The target is the flagellar basal body rod protein FlgB from Legionella.

Target sequence: MNKDLTIECLRLALDTGLMRQTAIANNIANANTQDYQAMEVNFEQQLRNLDSSATTDSLQTVKPFYQTSDSSALDEQIALSVKNATHYRALIKGLNQKLAIMKLALHGNNQS

Starting minibinder: SKDKDKDKEISDEEAEEIIKEAEKIVKKKIKKIKKLAEKGKDEELEEEYEIIVILIIMLIDLLEKTNNPELRKKIKNLLLQLIAL

None of these binders has been made or tested, so every structure and outcome here is a computed prediction.

Carrying p.Leu45Glu, p.Arg72Pro and p.Leu79Met, the binder is predicted to bind more weakly than the starting design, which remains the running best. Its Leu45, on helix 2, rests against target Thr86, while Arg72 and Leu79 on helix 3 only graze FlgB. The variant cannot be placed reliably on the target. A charge at a hydrophobic contact or a proline inside a helix could each be responsible.

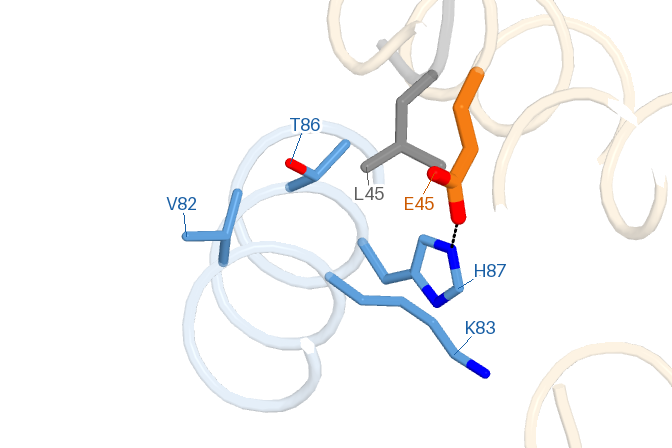
The swap p.Leu45Glu, with the old side chain in gray, the new one in orange, and target Val82, Lys83, Thr86 and His87 in blue. The close-ups each come from a single predicted structure, whose polar contacts are dashed; the description keeps to bonds found in a majority of the models.

Owing to p.Tyr49Met, the complex is expected to be neither stronger nor weaker, and the swap is not kept. The binder's Tyr49, on helix 2, lies against target Lys83, Thr86 and His87. Methionine might offer a similar nonpolar surface, but this variant's position is too uncertain to tell.

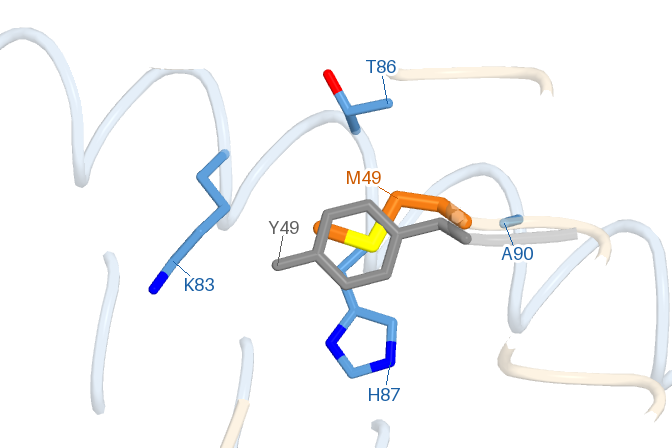
The swap p.Tyr49Met beside target Lys83, Thr86, His87 and Ala90.

Under p.Ala37Val, p.Glu38Lys and p.Leu63Phe, the modelled interface becomes much stronger, making this the running best. On binder helix 1, Val37 keeps alanine's contact with target Lys83 and adds Ala79, while position 38 has no consistent partner before or after. On helix 2, Phe63 settles against target Leu5, which leucine only brushed. Elsewhere, binder Ile57 and Ile60 reach target Lys98, though the salt bridge from binder Glu50 to target Lys93 goes. The larger hydrophobic side chains plausibly fill spare room, but this step cannot divide the credit.

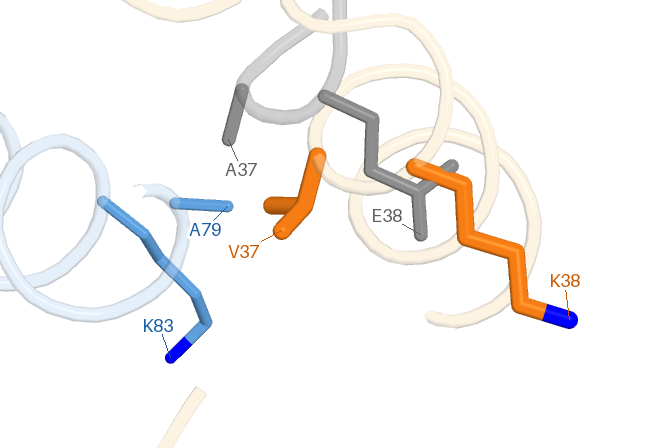
The swaps p.Ala37Val and p.Glu38Lys, with target Ala79 and Lys83.

With p.Ile83Leu, the design is predicted to be a far weaker binder than the running best, so isoleucine stays. The binder's Ile83, on helix 3, nestles against target Cys9, Leu12 and Ala13, and with leucine no dependable arrangement emerges. The two side chains are the same size but branch differently, which suggests that shape matters in this particular fit.

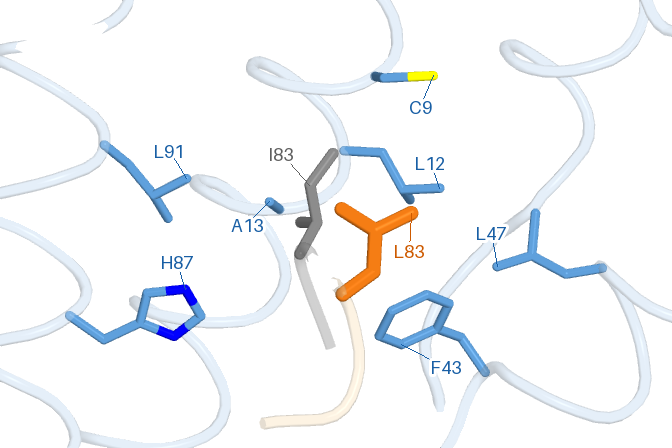
The swap p.Ile83Leu among target Cys9, Leu12, Ala13 and Phe43.

Owing to p.Leu45Asp, p.Ile57Lys and p.Phe63Leu, the computed complex weakens sharply, and the swaps are dropped. All three lie on binder helix 2, where Leu45 meets target Lys83, Ile57 meets target Gly94 and Lys98, and Phe63 covers target Leu5. The variant's own contacts are uncertain. Charges replacing nonpolar surface, repulsion from target Lys98 and the missing ring are all possible causes.

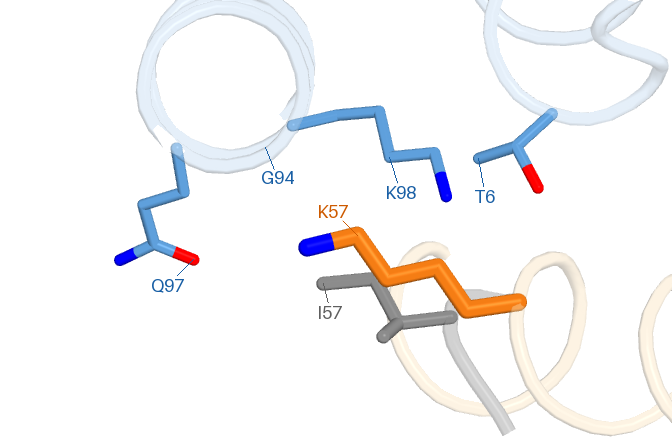
The swap p.Ile57Lys near target Thr6, Gly94, Gln97 and Lys98.

Under p.Val53Glu and p.Leu80Pro, the interface is expected to become far weaker, and neither swap is kept. Binder Val53, on helix 2, sits against target Ala90, Leu91 and Gly94. Binder Leu80, on helix 3, touches target Leu12, Phe43, Leu47 and Val62. No trustworthy placement remains afterward, perhaps because glutamate brings a charge to a nonpolar patch, because proline distorts its helix, or both.

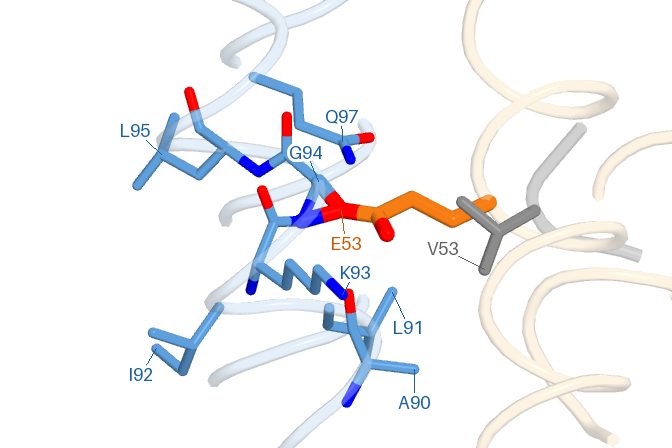
The swap p.Val53Glu facing target Ala90, Leu91 and Gly94.

Carrying p.Lys65Arg and p.Lys76Leu, the binder is predicted to bind more strongly, and it becomes the running best. Position 65, on helix 2, has no lasting target contact either way. On helix 3, Lys76 hydrogen-bonded to the backbone of target Thr56 and Asp57, whereas Leu76 lies along target Thr56 through Leu59 and reaches Leu5. Binder Lys73 and Gln81 also pick up target Leu50 and Leu47, respectively. The added nonpolar contact may outweigh the lost hydrogen bonding, although neither swap is tried alone.

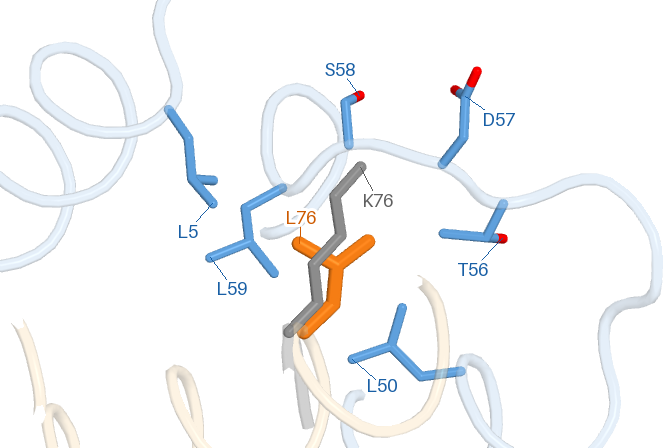
The swap p.Lys76Leu with target Leu5, Thr56, Asp57, Ser58 and Leu59.

Owing to p.Ile56Tyr, p.Asp61Glu and p.Arg72Tyr, the modelled complex weakens, and the running best stands. On binder helix 2, Tyr56 hydrogen-bonds to target His87 and leans on Leu91, which isoleucine hardly reached. However, Glu61 only skims target Lys98, where Asp61 formed a salt bridge. On helix 3, Tyr72 finds no regular partner, and Leu76 loses target Thr56, Asp57 and Ser58. The attractive new hydrogen bond apparently does not cover these losses.

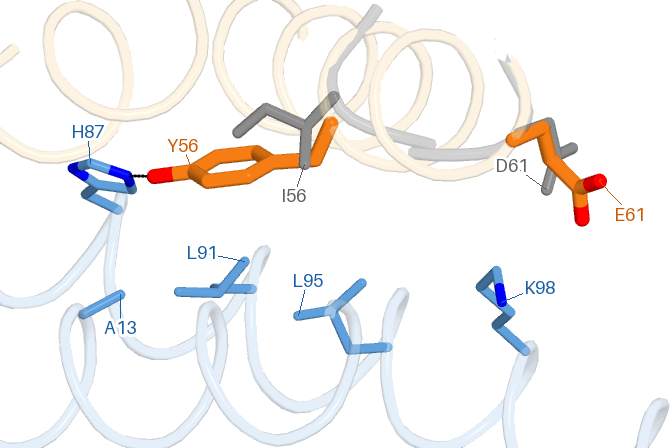
The swaps p.Ile56Tyr and p.Asp61Glu, with target His87, Leu91, Leu95 and Lys98.

Under p.Tyr49Met, p.Leu80Ile and p.Ile83Leu, the predicted interface becomes stronger, and all three join the running best. The binder shifts on FlgB. Its Met49 keeps target Thr86 and His87 but leaves Lys83. Its Ile80 keeps target Leu47 and trades leucine's other partners for Glu44 and Arg48. Its Leu83 makes only light contacts, including target Cys9 and Ala13, and its Glu50 regains the salt bridge to target Lys93.

Alone in earlier designs, p.Tyr49Met was neutral and p.Ile83Leu was very costly. The shifted fit may explain why they are acceptable here: a swap's effect can depend on the residues around it.

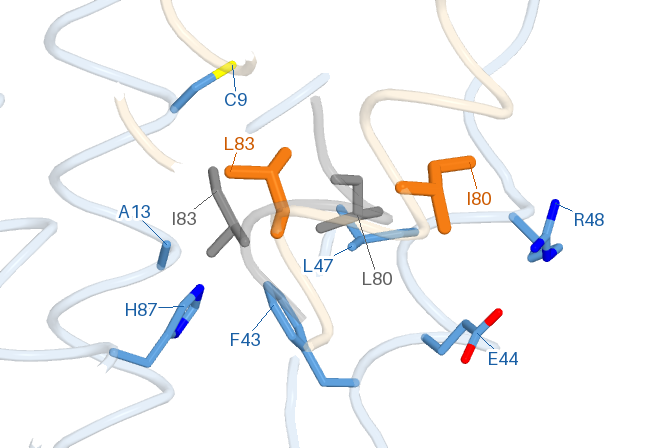
The swaps p.Leu80Ile and p.Ile83Leu, with target Cys9, Ala13, Glu44, Leu47 and Arg48.

Carrying p.Leu85Trp, the binder is expected to bind about as well as the running best, which keeps its leucine. This residue ends the chain, touching target His87 and making a backbone hydrogen bond to target Lys83. Tryptophan spreads across target Arg20, Lys83, Asn84 and His87, and hydrogen-bonds to that histidine. Meanwhile, binder Leu82 and Ala84 lose their backbone hydrogen bonds to the target, so gains and losses may cancel.

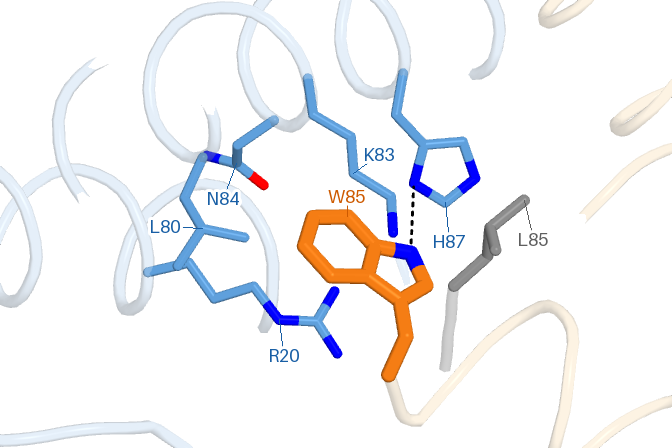
The swap p.Leu85Trp beside target Arg20, Lys83, Asn84 and His87.

Owing to p.Met49Ile, p.Arg72Lys and p.Leu76Lys, the complex is predicted to weaken greatly, and the swaps are discarded. In the running best, binder Met49 meets target Thr86 and His87, Arg72 hydrogen-bonds to the backbone of target Ser52, and Leu76 rests on target Leu50 and Asp51. The variant has no clear binding position. The lysines may hold that target loop less well, or the stiffer isoleucine may fit poorly where methionine could bend.

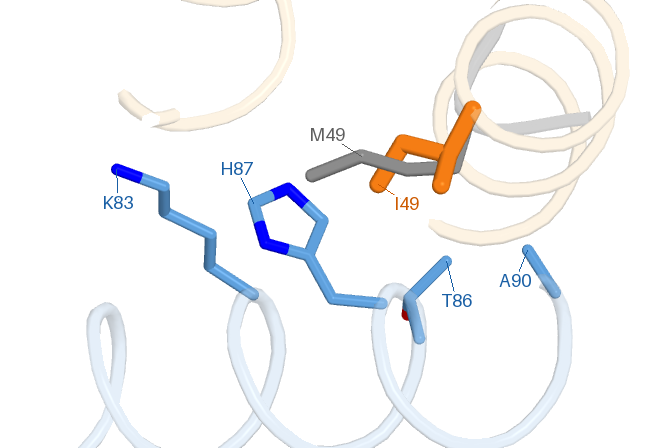
The swap p.Met49Ile near target Lys83, Thr86, His87 and Ala90.

Under p.Leu45Gln, p.Phe63Arg and p.Leu83Ile, the computed interface becomes much weaker, leaving the running best unchanged. Binder Leu45 had covered target Thr86, Phe63 had met target Leu5 and Ala54, and Leu83 was only loosely engaged. The new contacts cannot be read with any assurance. Polar side chains at two hydrophobic positions are a plausible cause, though the return to Ile83 could contribute.

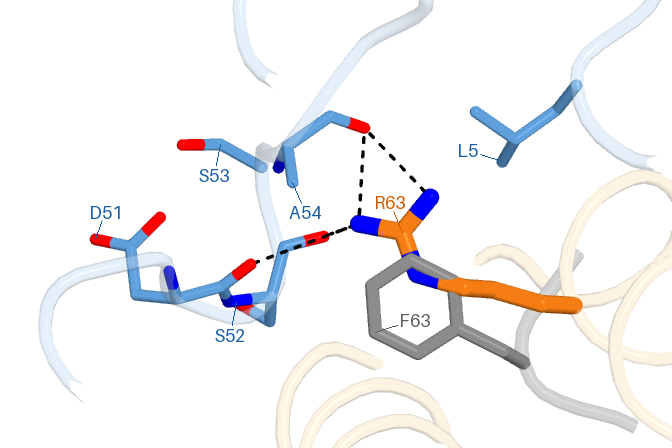
The swap p.Phe63Arg with target Leu5 and Asp51 through Ala54.

With p.Glu50Ile and p.Phe63Tyr, the design is predicted to bind far more weakly than the running best and is set aside. On binder helix 2, Ile50 gives up glutamate's salt bridge to target Lys93 and finds no stable replacement. Binder Tyr63 keeps target Leu5 but loses Ala54. The whole binder moves, taking its Leu45 and Met49 off target Thr86. Either the missing charge or the added hydroxyl beside a nonpolar patch could be behind this.

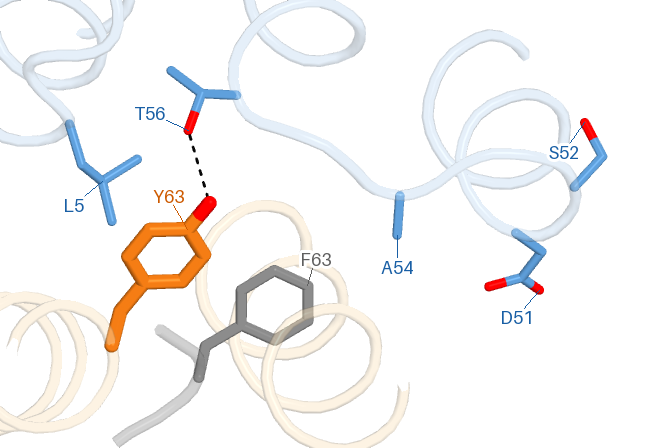
The swap p.Phe63Tyr beside target Leu5, Asp51, Ser52 and Ala54.

Owing to p.Asp42Leu, p.Ile57Ala and p.Gln81Asp, the modelled complex weakens, so none is carried forward. Binder position 42, on helix 2, just grazes target Val82 in either form, and Ala57 loses isoleucine's light touch on target Thr6 and Gly94. On helix 3, Asp81 turns a faint contact with target Arg48 into a salt bridge, while Leu76 loses target Leu50. These mixed changes do not clearly explain the decline.

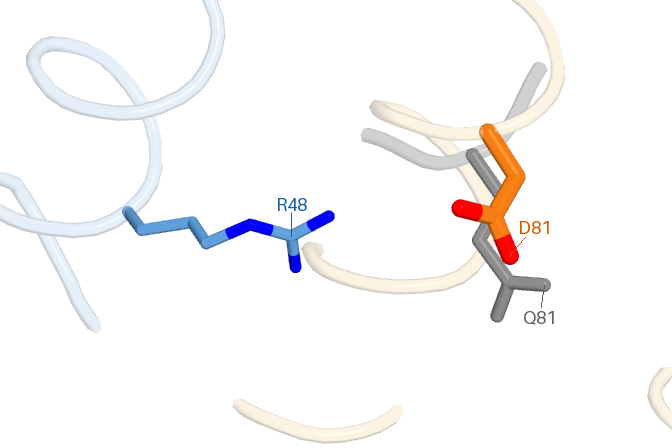
The swap p.Gln81Asp next to target Arg48.

Under p.Phe63Leu, the interface is expected to become weaker, and phenylalanine stays. The binder's ring lies against target Leu5 and Ala54, both of which leucine scarcely reaches. This step isolates the position, and it suggests that the larger nonpolar side chain is needed to fill the gap.

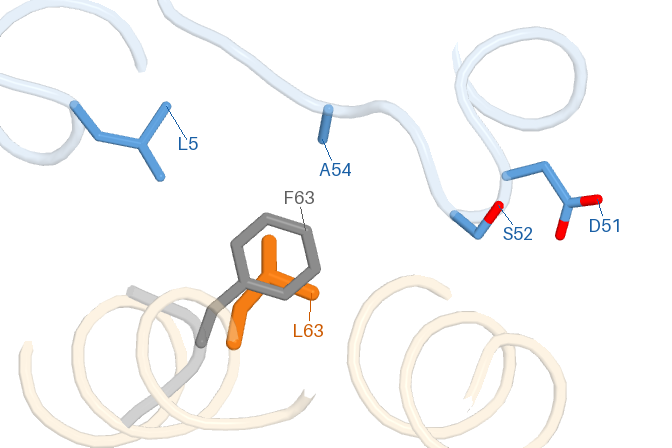
The swap p.Phe63Leu with target Leu5, Asp51, Ser52 and Ala54.

Carrying p.Ile80Glu, the binder has a far weaker predicted hold than the running best, and the swap is rejected. Its Ile80 sits against target Glu44, Leu47 and Arg48, while the glutamate variant cannot be positioned convincingly. Target Arg48 might look like a salt bridge partner, but losing nonpolar contact and bringing a like charge near target Glu44 probably matter more.

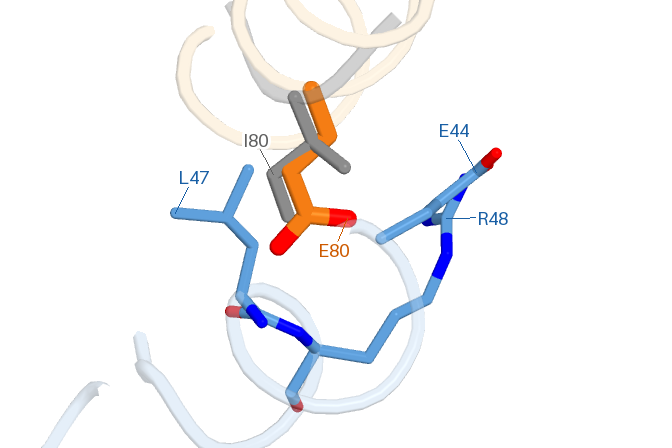
The swap p.Ile80Glu, laid onto the earlier design's pose, with target Glu44, Leu47 and Arg48.

Owing to p.Glu21Lys, the complex is predicted to strengthen, and the swap enters the running best. Binder position 21, on helix 1, makes no sustained contact with FlgB as either residue, so the contacts do not explain the gain.

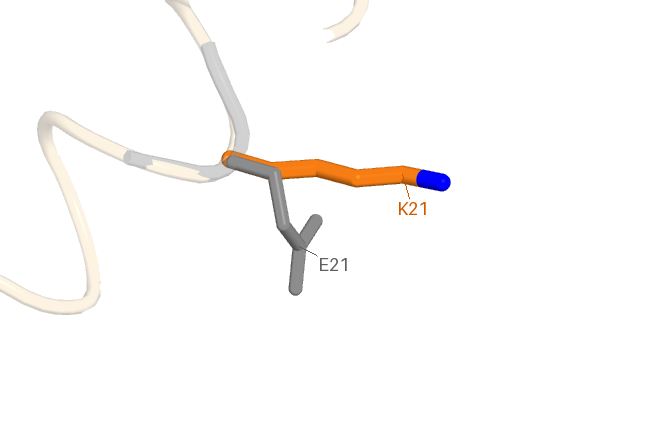
The swap p.Glu21Lys, with no target residue close enough to draw.

That design is the best overall, with much stronger predicted binding than the start and a confidently modelled interface. It carries p.Glu21Lys, p.Ala37Val, p.Glu38Lys, p.Tyr49Met, p.Leu63Phe, p.Lys65Arg, p.Lys76Leu, p.Leu80Ile and p.Ile83Leu.

Final minibinder: SKDKDKDKEISDEEAEEIIKKAEKIVKKKIKKIKKLVKKGKDEELEEEMEIIVILIIMLIDLFERTNNPELRKKILNLLIQLLAL

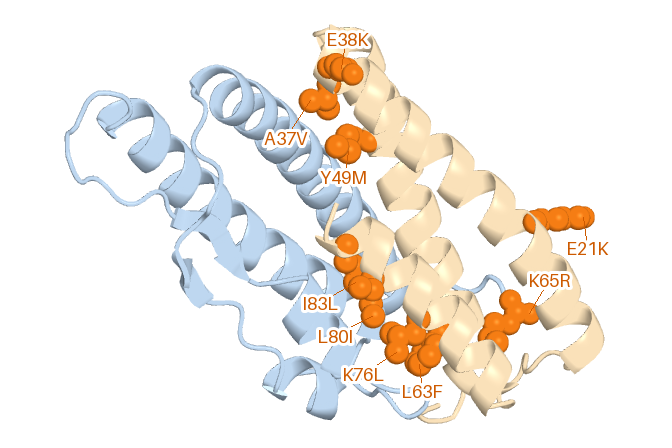
The whole final complex, with the target in pale blue, the binder in pale orange, and side chains that differ from the start as orange spheres.

Against FlgB, the predictions favor a hydrophobic face along binder helices 2 and 3, supported by polar contacts. On helix 2, Leu45, Met49 and Val53 cover target Thr86, His87, Ala90 and Leu91, while Ile57, Ile60 and Phe63 cover target Leu5, Thr6 and Cys9. Position 63 does best with phenylalanine among the residues tried. Acidic side chains at binder positions 46 and 50 pair with target Arg89 and Lys93, and a small hydrophobic residue, Val37, extends the interface to helix 1.

On helix 3, the predictions favor aliphatic side chains: Leu76 by target Leu50, Ile80 by target Leu47, and Leu83 by target Cys9. The choice between leucine and isoleucine at 83 appears to depend on the rest of the design. The binder's last few residues add backbone hydrogen bonds to target Arg20, Lys83 and His87.

The clearest things to avoid are glutamate at binder position 80 and shrinking Phe63 to leucine. Polar or charged residues at 45, 53, 57 and 63, removal of Glu50, and prolines in helix 3 also look unfavorable, though each appears only alongside other swaps. A new hydrogen bond or salt bridge is not enough to improve predicted binding if existing contacts are given up for it.